# Mutating a helical minibinder against bacterial CutA

## The starting design

The starting design is an 87-residue helical minibinder with no reliably predicted position on its target, the bacterial divalent-cation tolerance protein CutA. All structures and binding changes described here come from computational prediction, not measurement.

Target sequence: MPYVIILVTTSSKEEAEKIGETIVKEKLAASANIIPSIRSFFFWKTKFYDINEALVIFNTRAELWERVKTRITALHSYELPEIIALPIIAGSDKFFNWIEENTLSPSSVSFIPRDKKETGEDRG

Starting binder: SEKEKEKEVLEEFDDLLAEALNNEEGKKKLAKLLKNPEKLDLLVKAIASSPDAEFWEQISTRVLHKILPPEIVKNFKSKLKEAIKQQ

This is the structural model for those sequences.
Amino acid sequence: MPYVIILVTTSSKEEAEKIGETIVKEKLAASANIIPSIRSFFFWKTKFYDINEALVIFNTRAELWERVKTRITALHSYELPEIIALPIIAGSDKFFNWIEENTLSPSSVSFIPRDKKETGEDRG
Amino acid sequence: SEKEKEKEVLEEFDDLLAEALNNEEGKKKLAKLLKNPEKLDLLVKAIASSPDAEFWEQISTRVLHKILPPEIVKNFKSKLKEAIKQQ
């Protein structure tokens, strides 16, 4: 089963932490590594930009890419965030098994506990 | 003409966007530009009609989040999204 690293640039350390925590808690990635300060250089319309940002690195299954992208896009402060996936071409079997055990799959789709709905105003 | 005004406001925005990262007066001018309803309308129309509209959106929001209050950035993003939809 193919595995990917997903790289996400965020405006700040705080945003990286929020996105990282949310995605891992929702089992969309097995882990999130946060680089709290990166320096981003780029040109736009012949002008040079130099800004401080942050980076999140996720390890997950390739088949979760679209769900991770959609979820991060909804959480991200940028309208068009930099979200890219890179293949993991090799890793230990134990590491890959750990990714499988800690991400959503067809066999684990129902593990989230269900609470009884009680509110009348939402009914939802 | 309105097209000329749109071009002038976009050039002003482009210059201020780069300046504001290093200059408190530039930040104030940029905030004033985006708070002016007439200039904001001209600006988002200019961006939306540009062949670079999506890249303008990416760069401007990336930079604006570092330098301006969230409410100003949110209003700009909302107006720009609406203008792009009308294209």

Each design adds mutations to the parent sequence, the best one up to that point. Residues belong to the binder unless marked as the target's.

## Helix 4 and its flanking helices

The first design combines T61R and H65L in helix 4, where neither original residue has a defined contact. Our model estimates that the pair diminishes binding. The binder still has no settled placement, so contacts cannot explain the decline.

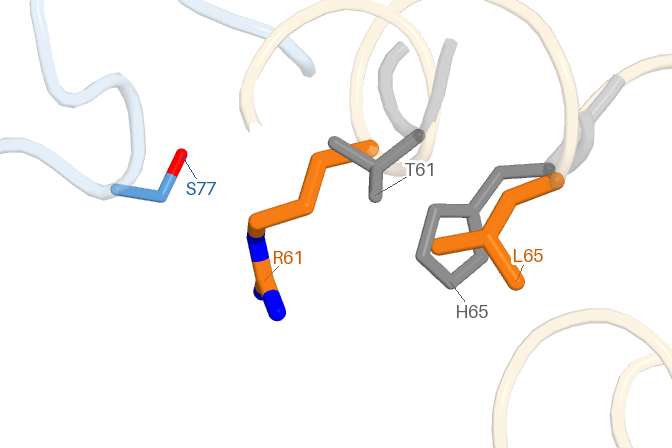
T61R and H65L near target S77, with the old binder laid onto the new pose; old side chains are gray, new ones orange and target residues blue. These views use one predicted model apiece and draw its polar contacts as dashes; the text follows the consensus of the predictions, so the two can differ.

A18K in helix 1 and K81Y in helix 5 also replace residues without known partners. This variant is thought to be less able to bind the target. Both new side chains are bulkier, but without a dependable pose the cause is unclear.

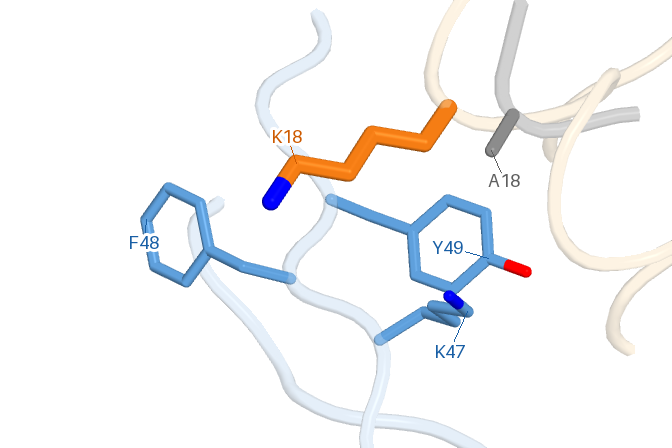
A18K with target K47, F48 and Y49.

E54G and W56Y remove an acid and shrink an aromatic ring in helix 4, again with no established contacts to lose. Predicted affinity roughly holds. The binding position remains uncertain, and the parent sequence is kept.

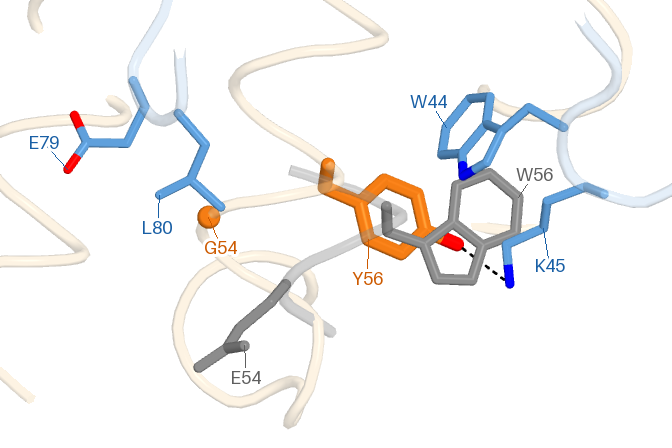
W56Y and E54G with target W44, K45, E79 and L80.

D14N in helix 1 and E57K in helix 4 replace two acids with no assigned partners. Together they leave modelled affinity about unchanged. N14 now rests against target K47, while K57 finds no lasting contact. This hint of an interface brings no clear advantage, and neither mutation is retained.

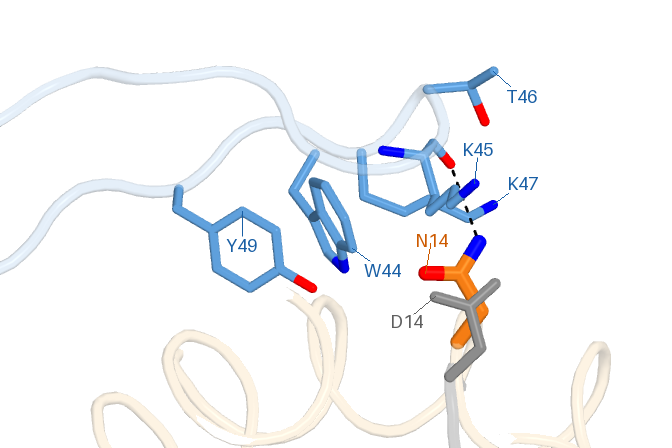
D14N with target W44, K45, T46, K47 and Y49.

A18S and H65Q put small or neutral polar groups at two positions that lack defined contacts in the parent sequence. The binder is predicted to be essentially unchanged in strength. S18 grazes target K47 and Q65 hydrogen-bonds to target S77, apparently too little to improve on the parent sequence.

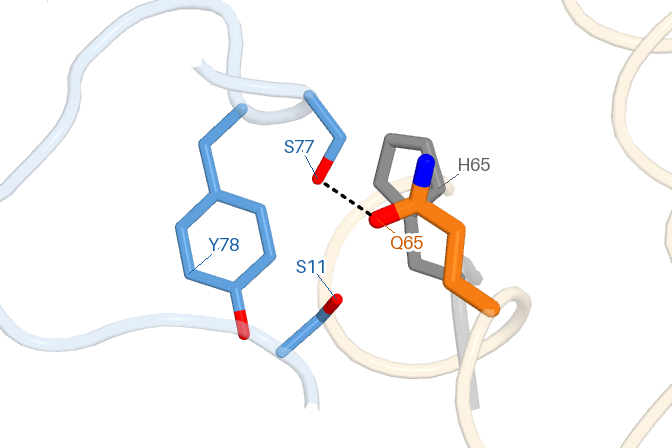
H65Q with target S11, S77 and Y78.

L17P in helix 1 accompanies R62E in helix 4, and neither original residue has a known partner. The model estimates weaker binding. No reliable pose emerges. Proline may disturb its helix, or the charge reversal may be unfavorable, but the two cannot be separated.

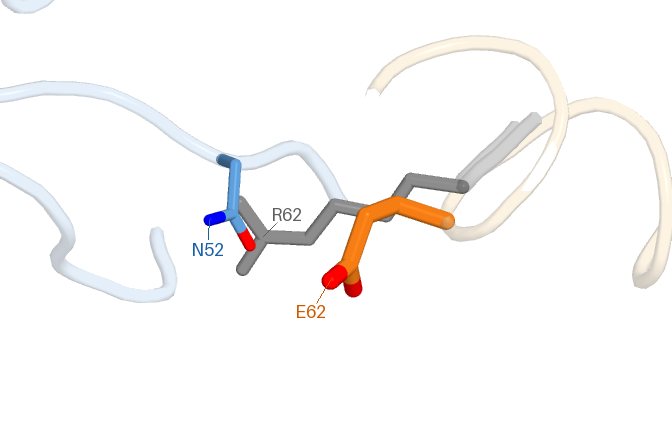
R62E near target N52, with the old binder laid onto the new pose.

D14A and T61I make two polar positions hydrophobic, both still without established contacts. The variant is expected to bind less well. Its placement is also unresolved, leaving no structural explanation, and the starting design remains the parent sequence.

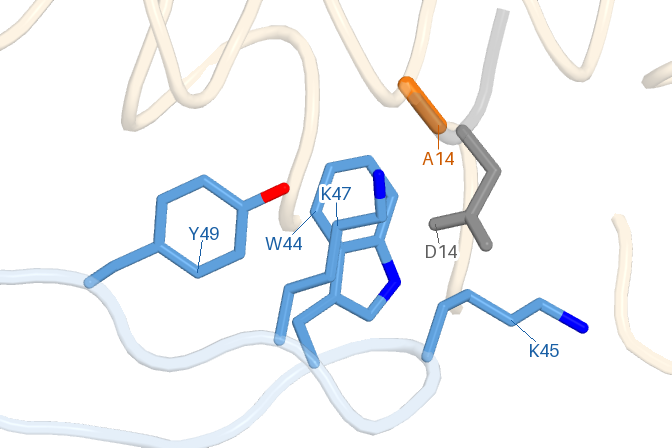
D14A with target W44, K45, K47 and Y49.

## Positions 54 to 58 and other sites

E57A and Q58S shorten adjacent helix 4 side chains that have no defined partners. As a result, predicted affinity increases, and this design becomes the parent sequence. The binder now docks, with A57 against target E79 and S58 hydrogen-bonded to the backbone of target L80. Small side chains probably let the helix approach this loop, and removing E57 may relieve repulsion from target E79. Neither mutation is tested alone.

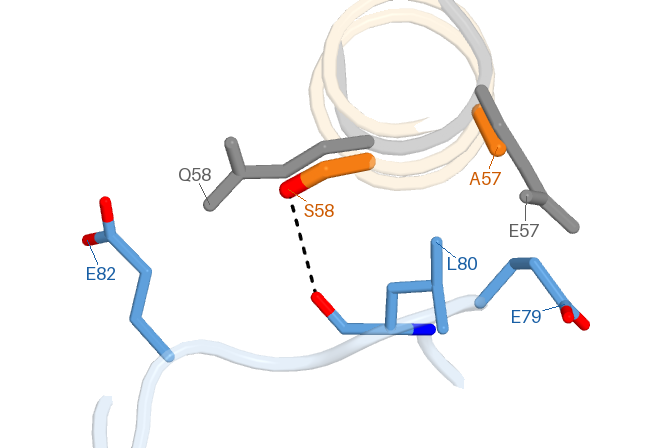
Q58S and E57A with target E79, L80 and E82.

L17W enlarges a helix 1 leucine that brushes target Y49, while F55E replaces a ring lying against target W44. The pair lowers modelled affinity. The pose becomes uncertain again. A charged glutamate is probably a poor substitute for aromatic packing, although the larger tryptophan could also interfere.

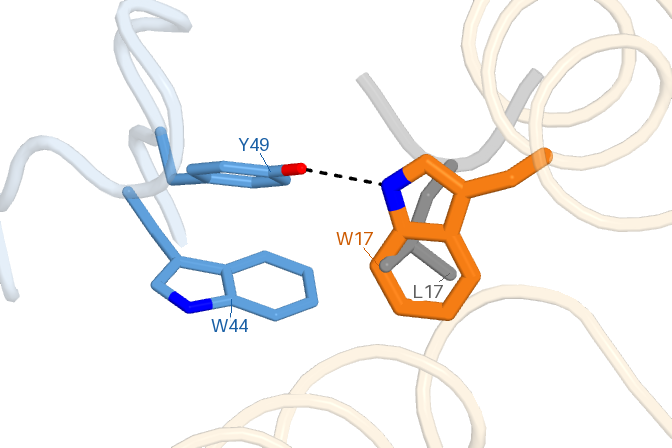
L17W with target W44 and Y49.

D14E lengthens an acid that forms a salt bridge with target K47. K77H, in helix 5, replaces a lysine hydrogen-bonded to the backbone of target S77. The result is predicted to be a far poorer binder than the parent sequence. It no longer docks reliably. Histidine lacks lysine's reach and is usually uncharged, which may matter here, though D14E could share responsibility.

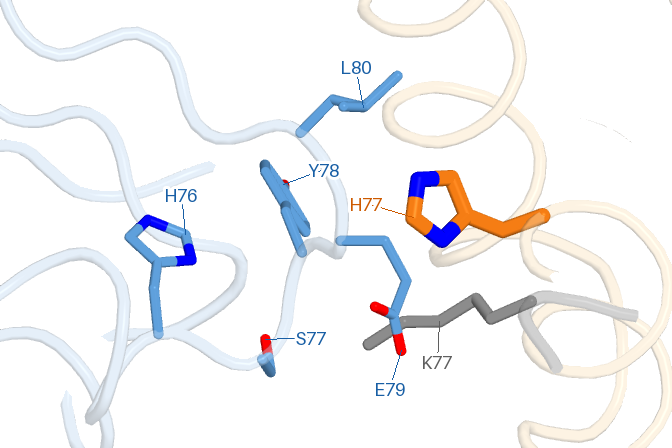
K77H with target H76, S77, Y78, E79 and L80.

E54L replaces an acid lying against target L80, and W56Y replaces a ring contacting target W44 and K45. Our model estimates a large boost in binding, and both mutations are carried forward. L54 packs against target E79, while Y56 keeps the tryptophan's partners. S58 gains packing with target E79, and T61 meets target Y78 and hydrogen-bonds to target E79. Meanwhile, D14 loses its salt bridge to target K47, and D52 loses its contacts with target W44 and K45.

Leucine plausibly suits this acidic and hydrophobic loop better than glutamate, letting helix 4 settle against it. W56Y brought no gain alongside E54G, which points toward L54, but that comparison involves a different parent sequence.

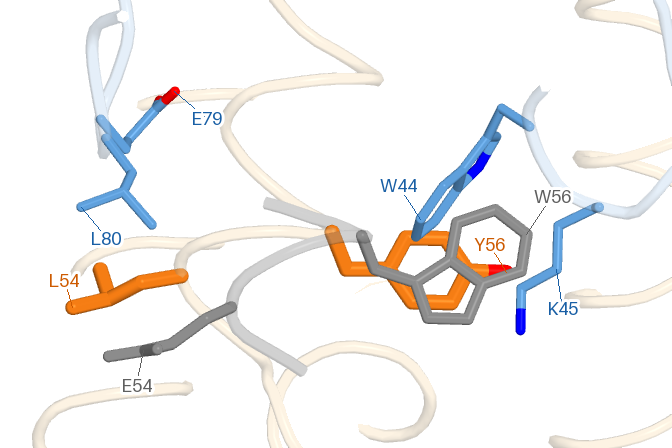
W56Y and E54L with target W44, K45, E79 and L80.

## Contacts with the target's strands and loops

L21P alters a helix 1 leucine resting on target Y49 and I51. K77E reverses the charge of a lysine that now pairs with target E79 as well as bonding to the target S77 backbone. The variant is thought to be much less able to bind. P21 retains only target I51, although L17 picks up target Y49, and E77 merely skims target S77. A57 and T61 also lose their hold on the target loop. Repulsion from target E79 and helix distortion by proline are both plausible causes.

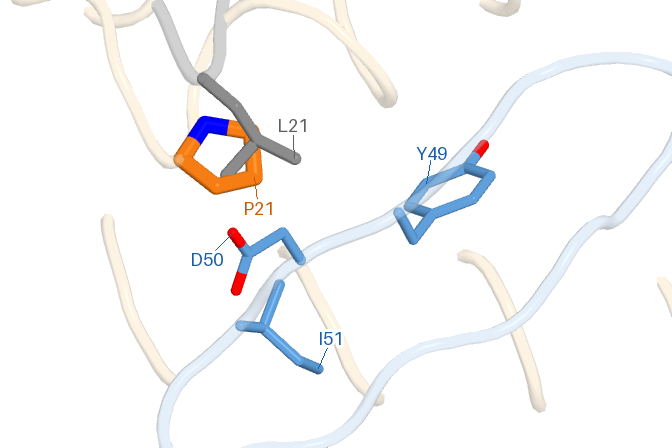
L21P with target Y49, D50 and I51.

A57K enlarges the alanine beside target E79. R62M replaces an arginine that lies against target F42, I51, E53 and Y78 and forms a salt bridge with target E53. Predicted affinity falls sharply, and the pose is no longer dependable. Methionine preserves a long nonpolar chain but cannot make the salt bridge. Lysine was tolerated at position 57 in the starting design when paired with D14N, though it might crowd this docked arrangement.

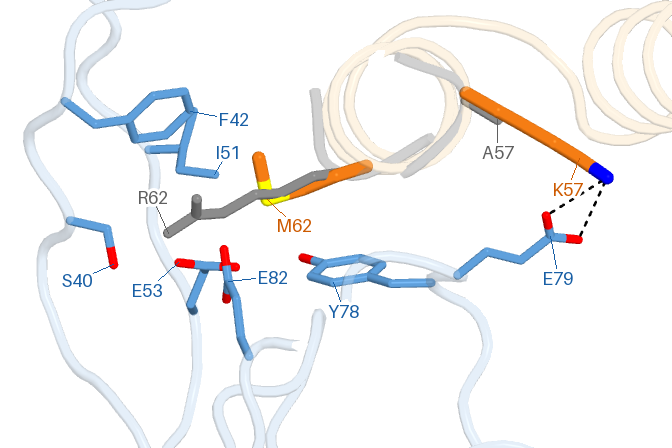
R62M and A57K with target S40, F42, I51, E53, Y78, E79 and E82.

S50E changes a loop serine with no persistent target contact, and H65L replaces a histidine touching target S11 and Y78. The pair raises modelled affinity and joins the parent sequence. L65 packs against target Y78, and E50 only just reaches target K45. Hydrophobic packing and a weak charge attraction could each contribute. H65L fared worse with T61R in the starting design, so any benefit probably depends on its surroundings.

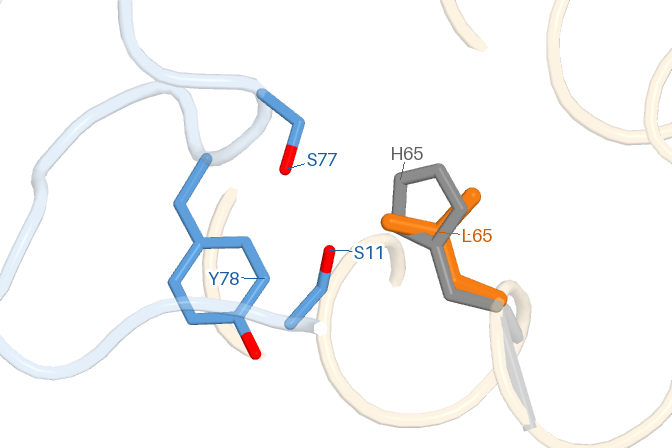
H65L with target S11, S77 and Y78.

## Helix 2 and the contacts of helices 4 and 5

K28E and K32E reverse two charges in helix 2, where neither lysine consistently touches the target. The binder is predicted to be about as strong as the parent sequence, which is retained. The glutamates make no steady contact either, suggesting that charge matters little at these sites.

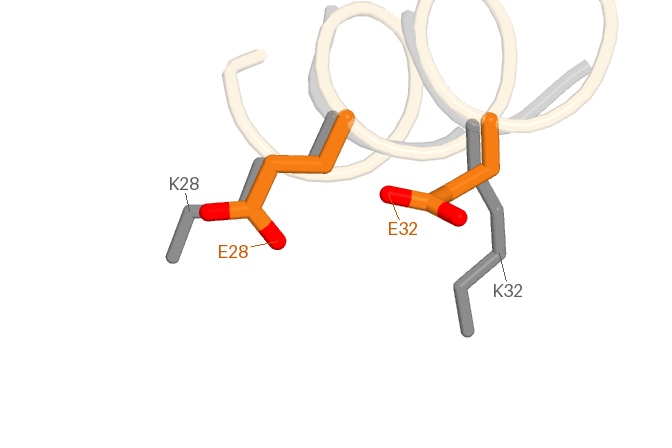
K28E and K32E, with no target residue close enough to be drawn.

L54G removes the side chain packed against target E79 and L80. K77R modifies the lysine that engages the target S77 backbone and target E79. The model estimates greatly diminished binding. G54 hardly reaches either partner, whereas R77 keeps the salt bridge and moves its hydrogen bond to the backbone of target H76. Lost leucine packing is the likelier cause, though the arginine's altered geometry may contribute.

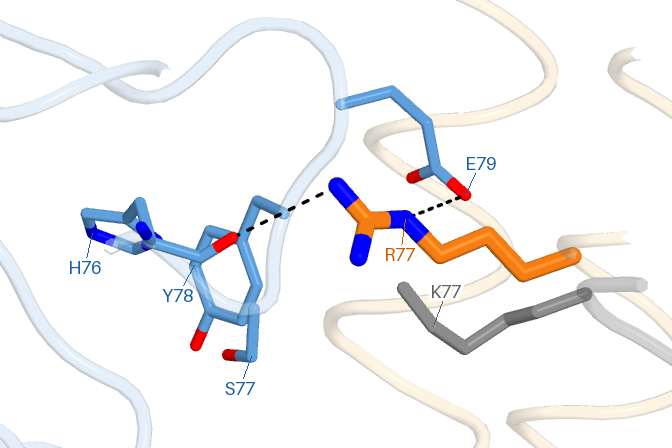
K77R with target H76, S77, Y78 and E79.

S58P replaces the serine that packs against target E79 and L80 and hydrogen-bonds to their backbone. K66R replaces a lysine that bonds to the backbone of target S11 and N52 and rests on target I51. This variant is expected to bind far less well. P58 keeps the packing but loses the hydrogen bonds, while R66 keeps its bonds and shifts its packing to target N52. D52 regains a salt bridge with target K45, but L54 loses target L80, and A57 and T61 lose target E79. Proline, which lacks a hydroxyl and strains helices, probably unseats this stretch, although K66R is not excluded.

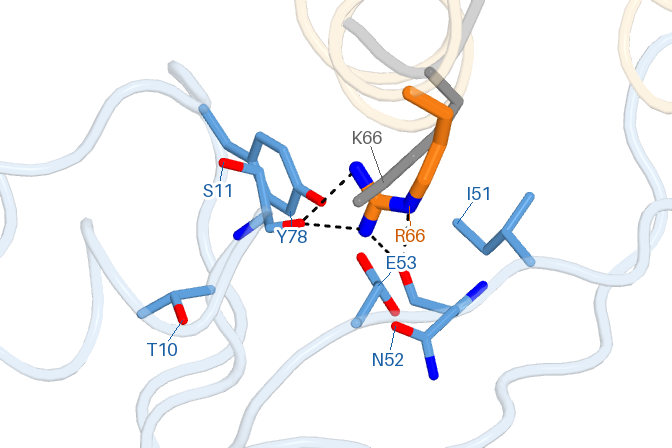
K66R with target T10, S11, I51, N52, E53 and Y78.

## What the target wants from a binder

The best design carries S50E, E54L, W56Y, E57A, Q58S and H65L. It has a confidently modelled interface and is predicted to bind far better than the starting design.

Final binder: SEKEKEKEVLEEFDDLLAEALNNEEGKKKLAKLLKNPEKLDLLVKAIASEPDALFYASISTRVLLKILPPEIVKNFKSKLKEAIKQQ

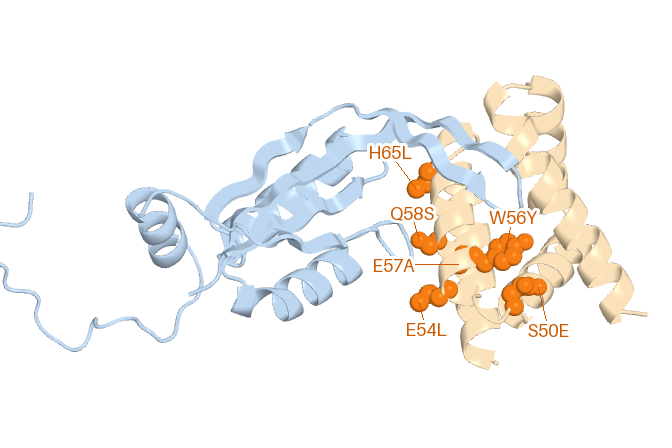
The final complex, with the target pale blue, the binder pale orange and side chains that differ from the start as orange spheres.

The predictions favor an interface carried by helix 4, though paired mutations make each positional preference an inference. Against the target loop from Y78 to L80, they favor leucine at 54, a small residue at 57, a small hydrogen-bonding residue at 58, threonine at 61 and leucine at 65. Aromatic residues at 55 and 56, together with I59, cover target W44, while V63 meets target F42 and Y49.

Long, positively charged side chains supply the main polar anchors. R62 pairs with target E53, K66 reaches the backbone of target S11 and N52, and K77 engages target S77 and E79. Helix 1 adds support through D15, which pairs with target K47, and through A18 and L21 on target Y49.

The predictions argue against prolines in the contacting helices, glycine or glutamate at 54, an acid at 55, and removal of the positive charge at 62 or 77. Even swaps of lysine for arginine at 66 and 77 appear only in designs predicted to be much weaker, so the lysines are the safer choice.